An arginine on a helix of BglG, the BGL operon antiterminator from Lactococcus, stood out in the binding site: two aspartates and a phenylalanine of the starting antibody Fv converged on it. The site extended across neighbouring helices and a loop bearing both hydrophobic and acidic side chains.

Target sequence: MSDESNGFKKAKLVSSIINLVKYASMCELNTASIHYNRFLIHVRYFADRFFSNLLIDEADGLYKQMWHLYPIEMGIALRIAEYIMQTYQIKIPESELAYLGVHINRLIQYSSNGTKKGQILEK

Starting Fv: VH: EVQLQQSGAELVKAGASVKLSCPASGLFLDDGQLHWVKQRPEQGLEWIGRIFPIFGSTKFDPKFQGKATITADTSSNTAYLQLSSLTSEDTAVYYCARRQNVGLAYWGQGTTLTVSS VL: DIQMTQSSSSFSVSLGDRVTITCKATEDIRNYLAWYQQKPGSAPRLLISGASRLHTGVPSRFSGSGSGKDYTLSITSLQTEDVATYYCQQLKSGLLTFGGGTKLEIK

In silico complex, binder last:
Amino acid sequence: MSDESNGFKKAKLVSSIINLVKYASMCELNTASIHYNRFLIHVRYFADRFFSNLLIDEADGLYKQMWHLYPIEMGIALRIAEYIMQTYQIKIPESELAYLGVHINRLIQYSSNGTKKGQILEK
Amino acid sequence: EVQLQQSGAELVKAGASVKLSCPASGLFLDDGQLHWVKQRPEQGLEWIGRIFPIFGSTKFDPKFQGKATITADTSSNTAYLQLSSLTSEDTAVYYCARRQNVGLAYWGQGTTLTVSS
Amino acid sequence: DIQMTQSSSSFSVSLGDRVTITCKATEDIRNYLAWYQQKPGSAPRLLISGASRLHTGVPSRFSGSGSGKDYTLSITSLQTEDVATYYCQQLKSGLLTFGGGTKLEIK
């Protein structure tokens, strides 16, 4: 399998995840910010593991902890998992969902400085 | 540019404790896992354990349970390794390393610990 | 506990040689394996991740292969700067373990 074909597939998955997070979070993402770049880099590494069949699968309890601490972000991570199951017929391990949730949380937390008309639903 | 800027050499007497530091720049510790690795003089690499700082979650090789404690201070972006009840077997170089993907991609330069009687 | 064995502790090699270093796990680690290079006085350097993926900045004369329990690091035209100790590491379990290392020496 050529590196060119893998590169195209990775780019499509990365773009799909970014768009999904953008719409699901209802946040305006600043693509020039360091926090967006941190998220983008993580998503690129995730895509690389996904297409290399090297997804992280550790039984360390982080998945449960993320649901307790950050249920909104984990809900977004689940939407990513649903998209991947629908598109590739592959189930994402809980460890990978917890890592995605961490990075979604950091992205949203630092993107929420915009005080728009109800774009950020902080309760 | 990622750097793990470990503190300088330590000389500590047997029976005492020591706390080694691993300040990070160019990355945020709470974005992933930070690992500690031991290397005795002219010996191989031994994995001690790791911390996932945003959770405060740690894991250790069983042989370091009760010997090593790993903590992190996200406000100063610094990880720590504390070693207790020091003996000559603890004389080693200690590395901090950042896991990225399936490998430890960034390494500190190491801190040499010498335990004297 | 997954243990990693590198059967040779050292090799005497000549410049330009093809060198093969092996690593065996006590159970199937499904390519969750990394290779590191370490020179005296320096920190280890990641060479290979995921058994076969070349890390950024590593020369293409390095390659990794294997599956299951058996893994190999190859150097296809040994250079002076390749004289070092090489370690494998499994990342399949949450308790990471290193092999014992294989030292290359010029003869």
């Amino acid at each position: 399998m050529s590196d060119e074909s893998n590169g195209f597939k990775k780019a499509k998955l990365v773009s799909s995840i970014i768009n999904l997070v953008k719409y699901a979070s209802m946040c305006e993402l600043n693509t020039a910010s360091i926090h967006y770049n941190r998220f983008l880099i993580h998503v690129r590494y995730f895509a690389d593991r996904f297409f290399s069949n090297l997804l992280i699968d550790e039984a360390d309890g982080l998945y449960k902890q993320m649901w307790h601490l950050y249920p909104i972000e984990m809900g977004i991570a689940l939407r990513i998992a649903e998209y991947i199951m629908q598109t590739y017929q592959i189930k994402i391990p809980e460890s990978e969902l917890a890592y995605l949730g961490v990075h979604i949380n950091r992205l949203i937390q630092y993107s929420s400085n915009g005080t728009k008309k109800g774009q950020i639903l902080e309760k | 540019e990622v750097q793990l800027q470990q503190s300088g050499a330590e000389l500590v007497k047997a029976g005492a404790s020591v706390k080694l530091s691993c300040p990070a720049s160019g990355l945020f510790l709470d974005d992933g896992q930070l690992h500690w690795v031991k290397q005795r003089p002219e010996q191989g690499l031994e994995w001690i354990g790791r911390i996932f700082p945003i959770f405060g979650s740690t894991k250790f090789d069983p042989k370091f349970q009760g010997k090593a404690t790993i903590t992190a201070d996200t406000s100063s972006n610094t990880a720590y390794l504390q070693l207790s009840s020091l003996t000559s077997e603890d004389t080693a170089v200690y590395y901090c390393a950042r896991r990225q993907n399936v490998g430890l991609a960034y390494w500190g330069q190491g801190t040499t610990l010498t335990v004297s009687s | 506990d997954i243990q990693m064995t590198q059967s040779s502790s050292s090799f005497s090699v000549s410049l330009g040689d093809r060198v093969t270093i092996t690593c065996k796990a006590t159970e199937d680690i499904r390519n969750y394996l990394a290779w590191y290079q370490q020179k005296p006085g320096s920190a280890p350097r990641l060479l290979i991740s995921g058994a076969s993926r070349l890390h950024t900045g590593v020369p293409s004369r390095f390659s990794g292969s294997g599956s299951g329990k058996d893994y190999t690091l190859s150097i296809t035209s040994l250079q002076t700067e390749d004289v070092a100790t090489y370690y494998c590491q499994q990342l399949k379990s949450g308790l990471l373990t290193f092999g014992g290392g294989t030292k290359l020496e010029i003869k």

All structures, and every gain, loss or tie described here, came from computation and not from measurement. Numbering is sequential along each chain. Antibody residues are always marked heavy or light, and unmarked residues, such as that arginine, R38, belong to the target. Each round was compared with the reference, the best design up to that point.

## Round 1: heavy F55V and light R53Y

Heavy F55, in CDR-H2, had rested against L62, Q65, M66, L69 and V102. Light R53, in CDR-L2, had paired with D48 but lay near the like-charged K10. With both replaced, the modelled interface improved, and the variant became the reference. The valine touched only Q65 and L69, while heavy I54 gained M66 and Y70, perhaps using the vacated space. The tyrosine hydrogen-bonded to S52 and lay against L54.

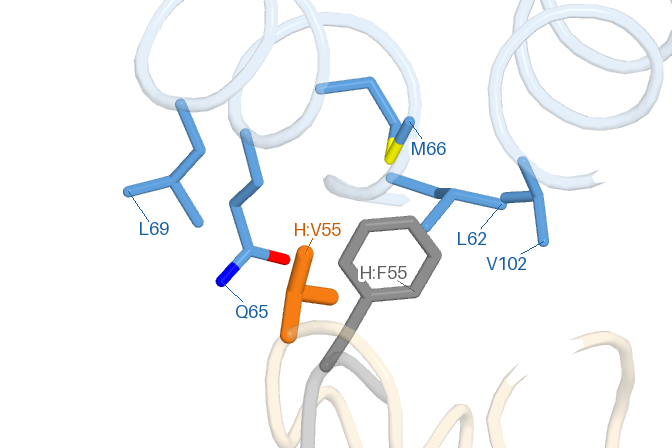
Heavy F55V beside L62, Q65, M66, L69 and V102, with the old side chain gray, the new one orange and target residues blue. Throughout, dashed lines are the polar contacts of just the one model drawn; some don't hold up in repeat predictions, and the text doesn't count them.

## Round 2: heavy D31L and heavy N101L

Heavy D31, in CDR-H1, had formed a salt bridge with R38 and a hydrogen bond with H42. Heavy N101, in CDR-H3, had touched Y45 and hydrogen-bonded to R49. The double replacement was far inferior by the score and was discarded. No reliable binding geometry emerged. Leucine can make none of those polar bonds, a plausible cause, although the two positions could not be judged separately.

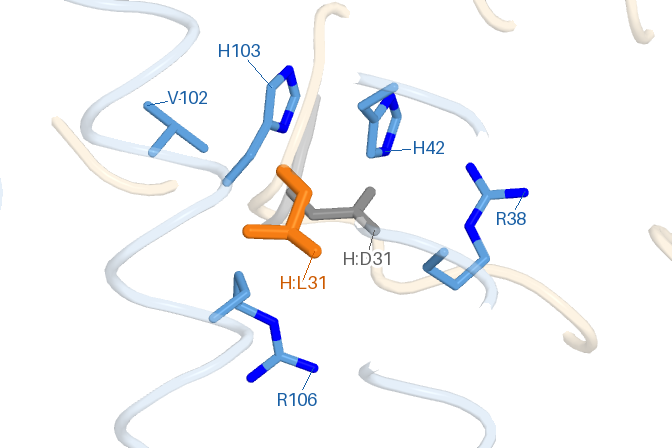
Heavy D31L, laid onto the reference pose, with R38, H42, H103 and R106.

## Round 3: heavy D31T and light N31H

Threonine replaced the aspartate that bridged to R38, and histidine replaced light N31, which had only grazed L54. The predicted effect was negative, so the reference stood. The histidine leaned on L54, and the threonine touched H103 and R106, hydrogen-bonding to H103 through the backbone. The bonds to R38 and H42 were gone, again suggesting that this basic patch preferred a carboxylate.

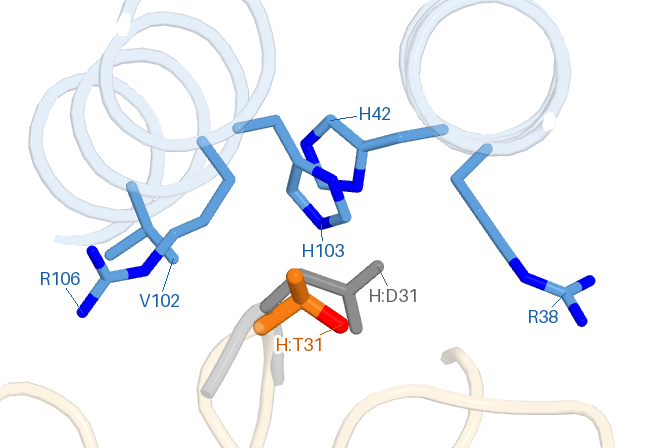
Heavy D31T near R38, H42, H103 and R106.

## Round 4: light Y32F and light L91F

Light Y32, in CDR-L1, had lain against L54 and L55 and hydrogen-bonded to the L55 backbone, while light L91 had scarcely reached E58. The pair of replacements was predicted to strengthen binding and was carried forward. Light F32 gave up the hydrogen bond but added I56 to its contacts, and light F91 remained peripheral. A purely hydrophobic ring may have suited this nonpolar stretch of loop better.

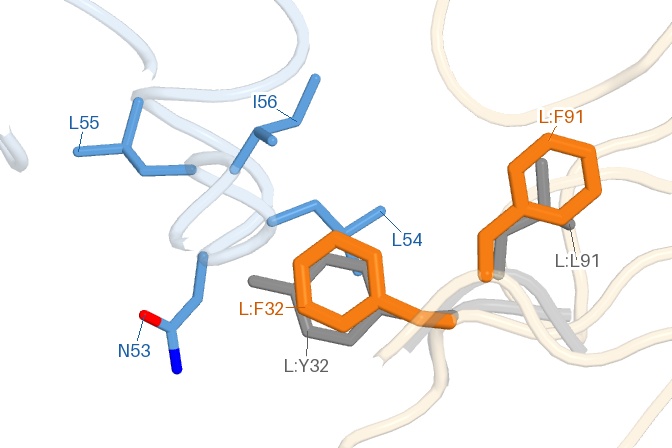
Light Y32F and light L91F, shown with N53, L54, L55 and I56.

## Round 5: heavy V55F

The valine touching Q65 and L69 was returned to phenylalanine. This single replacement was expected to reduce affinity and was not kept. The ring reached L62, Q65, M66 and V102, but heavy I54 lost M66 and N105, and heavy S57 lost its hydrogen bond to Q65. The larger side chain apparently made its contacts at its neighbours' expense.

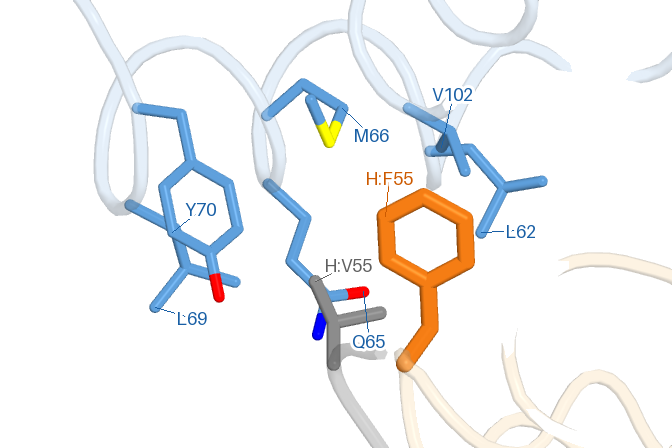
Heavy V55F among L62, Q65, M66, L69, Y70 and V102.

## Round 6: heavy S57A and light G50P

Heavy S57 had hydrogen-bonded to Q65, and light G50 had just brushed L54. Replacing both left the modelled interface about as good as before, and the reference was retained. Proline settled against L54, but alanine could not keep the hydrogen bond, and light F32 lost I56. Gains and losses may have cancelled.

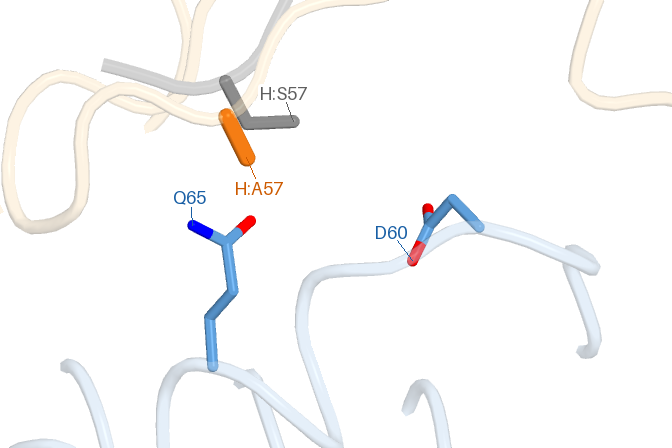
Heavy S57A near D60 and Q65.

## Round 7: heavy D30G and heavy N101Q

Heavy D30 had formed a salt bridge with R106, and heavy N101 had engaged Y45 and R49. The modelled interface deteriorated with these replacements, and neither was adopted. Glutamine preserved the Y45 contact and the hydrogen bond to R49, whereas glycine made almost no contact. The missing salt bridge was the likelier cause, though it was not tested alone.

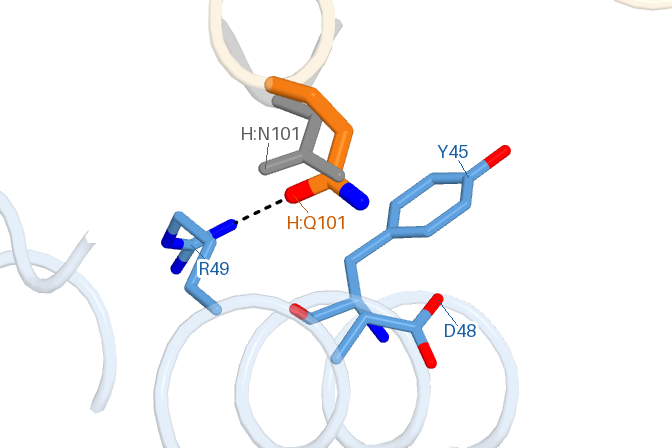
Heavy N101Q with Y45, D48 and R49.

## Round 8: heavy D30R and heavy R99E

Two charges were reversed, at heavy D30, the partner of R106, and at heavy R99, the partner of E58. The predicted effect was strongly negative, and the variant was dropped. The complex could not be modelled with confidence. In the earlier pose, each new side chain would have faced its own charge, presumably turning two attractions into repulsions.

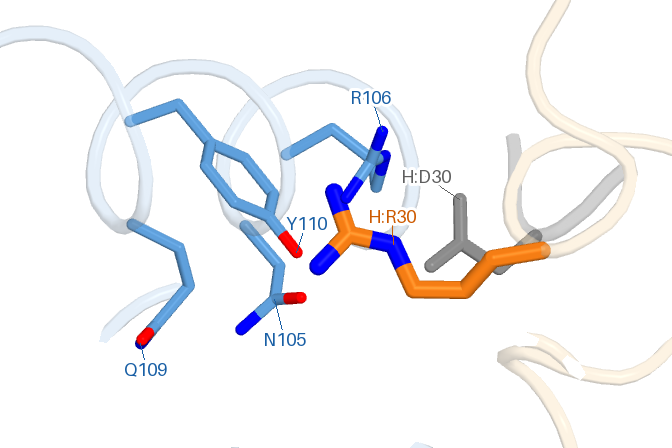
Heavy D30R, laid onto the reference pose, near N105, R106, Q109 and Y110.

## Round 9: heavy Q100E

Heavy Q100, in CDR-H3, had lain against Y45 and hydrogen-bonded to it. Its replacement by glutamate was expected to enhance affinity, and this design became the reference. Glutamate kept both interactions and added a salt bridge to R38. Being nearly the same shape as glutamine, it probably supplied a complementary charge without disturbing the fit.

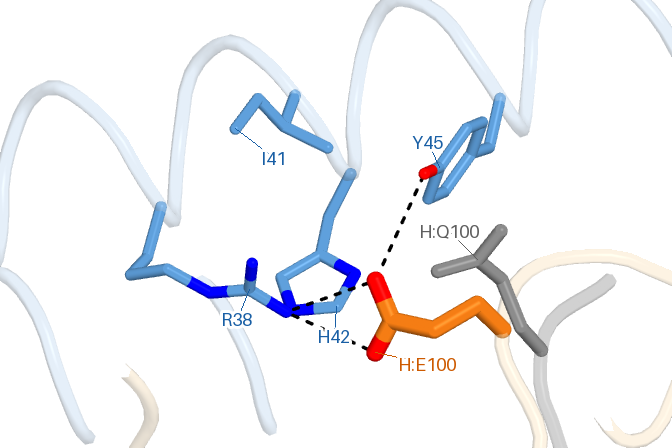
Heavy Q100E beside R38, I41, H42 and Y45.

## Round 10: heavy F28Y and heavy I54V

Heavy F28 had contacted I34 and H35, and heavy I54 had been surrounded by M66, Y70, V102, N105 and R106. The variant was level with the reference by the score and did not displace it. Tyrosine retained H35, and the shorter valine retained V102 and R106. Heavy V55 picked up Y70, possibly offsetting some of the lost packing.

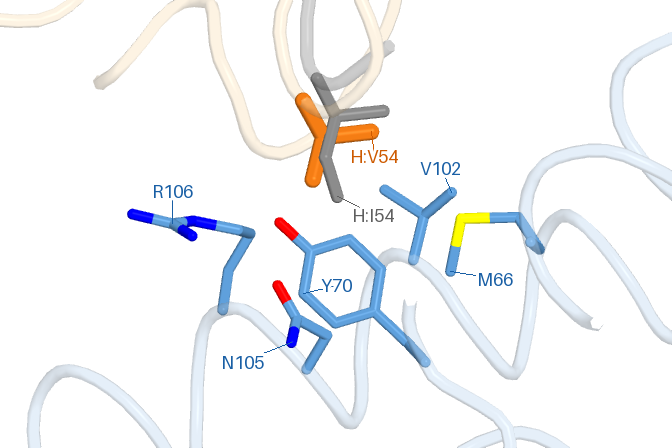
Heavy I54V among M66, Y70, V102, N105 and R106.

## Round 11: heavy F28Y

The ring against I34 and H35 was next changed to tyrosine on its own. No appreciable change in affinity was predicted, and phenylalanine stayed. Tyrosine again touched only H35, and its hydroxyl seemed to offer little. This result implied that heavy I54V had also been roughly neutral.

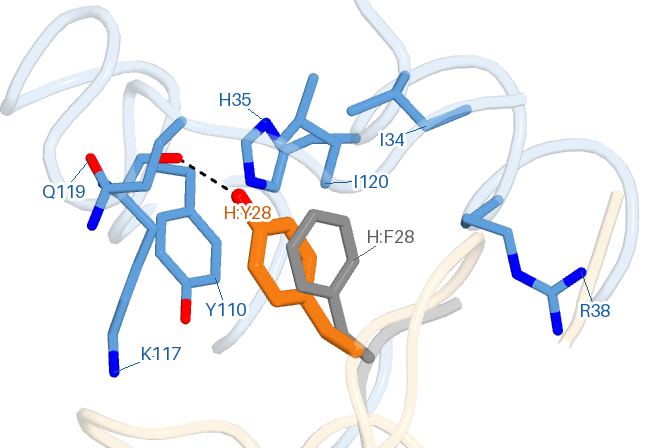
Heavy F28Y near I34, H35 and R38.

## Round 12: heavy L34M and light F32Y

Heavy L34 had made no lasting contact with the target, while light F32 had covered L54, L55 and I56. Together the replacements were predicted to weaken binding and were set aside. Methionine likewise stayed off the target. Tyrosine recovered the hydrogen bond to the L55 backbone but packed only against L54. This agreed with round 4 in favoring phenylalanine, although an indirect effect of the methionine could not be excluded.

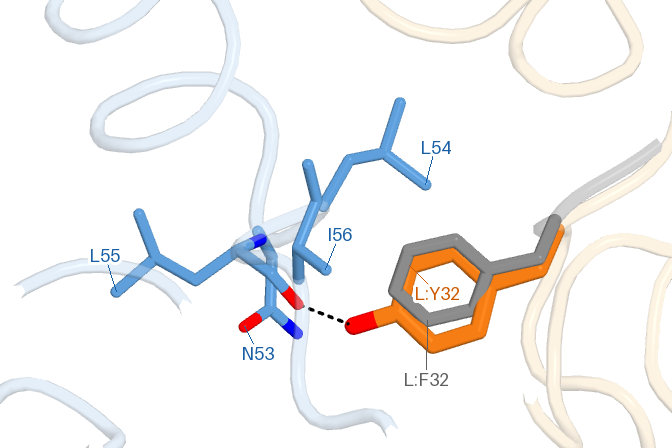
Light F32Y with N53, L54, L55 and I56.

## Round 13: heavy F28Y and heavy V55F

Tyrosine again replaced the ring touching I34 and H35, and phenylalanine the valine touching Q65 and L69. The combination was inferior by the score, leaving the reference in place. Both new rings made additional contacts, including a hydrogen bond from the tyrosine to H35. However, heavy I54 again lost M66 and N105, and heavy D31 lost its bridge to R38. Given rounds 5 and 11, bulk at heavy position 55 was the probable cause.

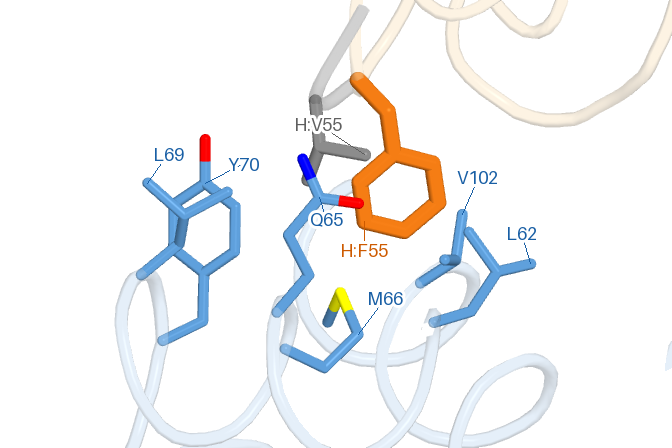
Heavy V55F among L62, Q65, M66, L69, Y70 and V102.

## Round 14: light Y53K

Light Y53 had hydrogen-bonded to S52 and rested against L54. With lysine there, the predicted effect was neutral, and tyrosine was retained. Lysine exchanged those contacts for a salt bridge to D48, as the original arginine had made. The position thus seemed to allow two comparable ways of engaging the target.

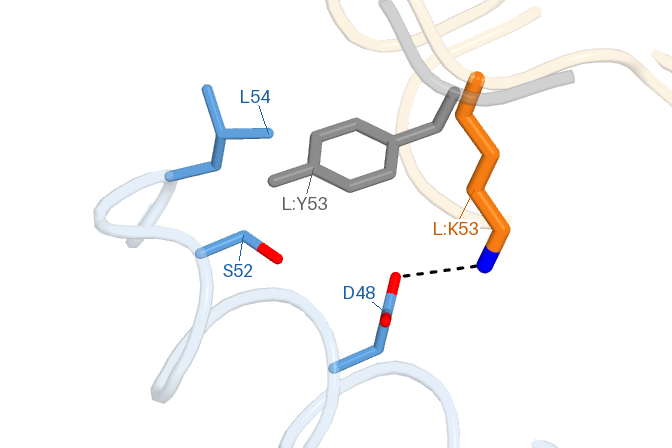
Light Y53K near D48, S52 and L54.

## Round 15: heavy I54Y and light R30Y

Heavy I54 had sat among M66, Y70, V102, N105 and R106, whereas light R30 had only skimmed N53 and L54. Placing tyrosine at both was expected to reduce affinity, so the reference was unchanged. Heavy Y54 kept all five contacts and hydrogen-bonded to N105, and light Y30 remained marginal. Yet heavy D30 lost packing against R106 and heavy S57 lost its bond to Q65, suggesting that a large ring in CDR-H2 had again shifted its neighbours.

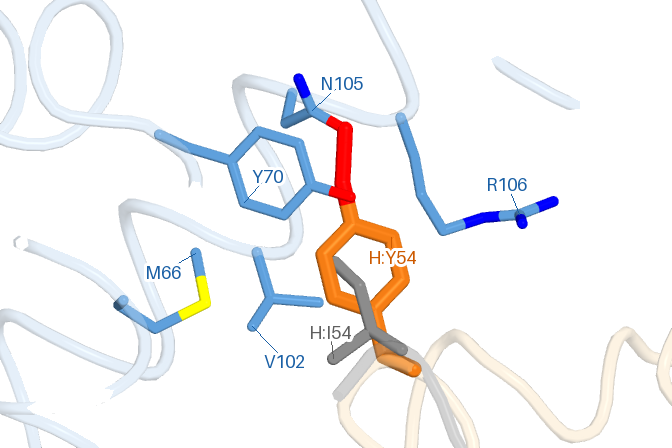
Heavy I54Y among M66, Y70, V102, N105 and R106.

## The resulting design

The best design was that of round 9, carrying heavy F55V and Q100E with light Y32F, R53Y and L91F. It was far superior to the start by the score, and its interface was modelled with confidence.

Final Fv: VH: EVQLQQSGAELVKAGASVKLSCPASGLFLDDGQLHWVKQRPEQGLEWIGRIFPIVGSTKFDPKFQGKATITADTSSNTAYLQLSSLTSEDTAVYYCARRENVGLAYWGQGTTLTVSS VL: DIQMTQSSSSFSVSLGDRVTITCKATEDIRNFLAWYQQKPGSAPRLLISGASYLHTGVPSRFSGSGSGKDYTLSITSLQTEDVATYYCQQFKSGLLTFGGGTKLEIK

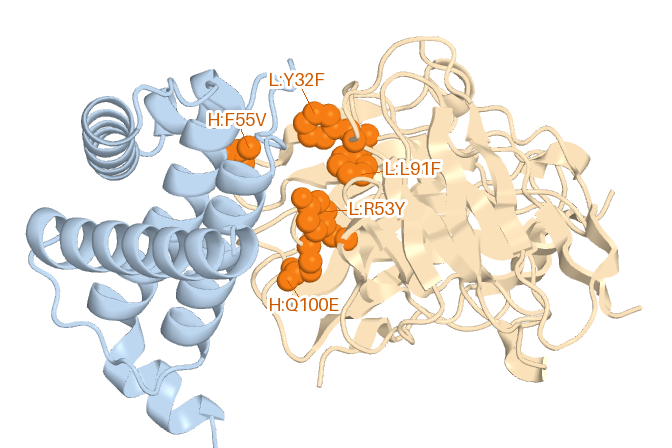
The whole final complex, with the target pale blue, the binder pale orange and side chains that differ from the start as orange spheres.

## What the predictions favored

The predictions favored acidic side chains facing the basic patch: heavy D31 and heavy E100 at R38, and heavy D30 at R106. Heavy R50 and heavy R99 supplied the opposite charge to D60 and E58, and an amide at heavy position 101 engaged Y45 and R49.

Around M66, L69 and V102, compact aliphatic residues were preferred at heavy positions 54 and 55, while heavy F52 lay against L62 and Y99. The loop from L54 to I56 appeared best matched by phenylalanine at light position 32. Light position 53 accepted tyrosine or lysine, and heavy position 28 accepted phenylalanine or tyrosine.

The changes to avoid, according to these models, were removing or reversing the paired charges and putting large rings at heavy position 55 and probably 54, where added contacts came at a cost to neighbouring residues.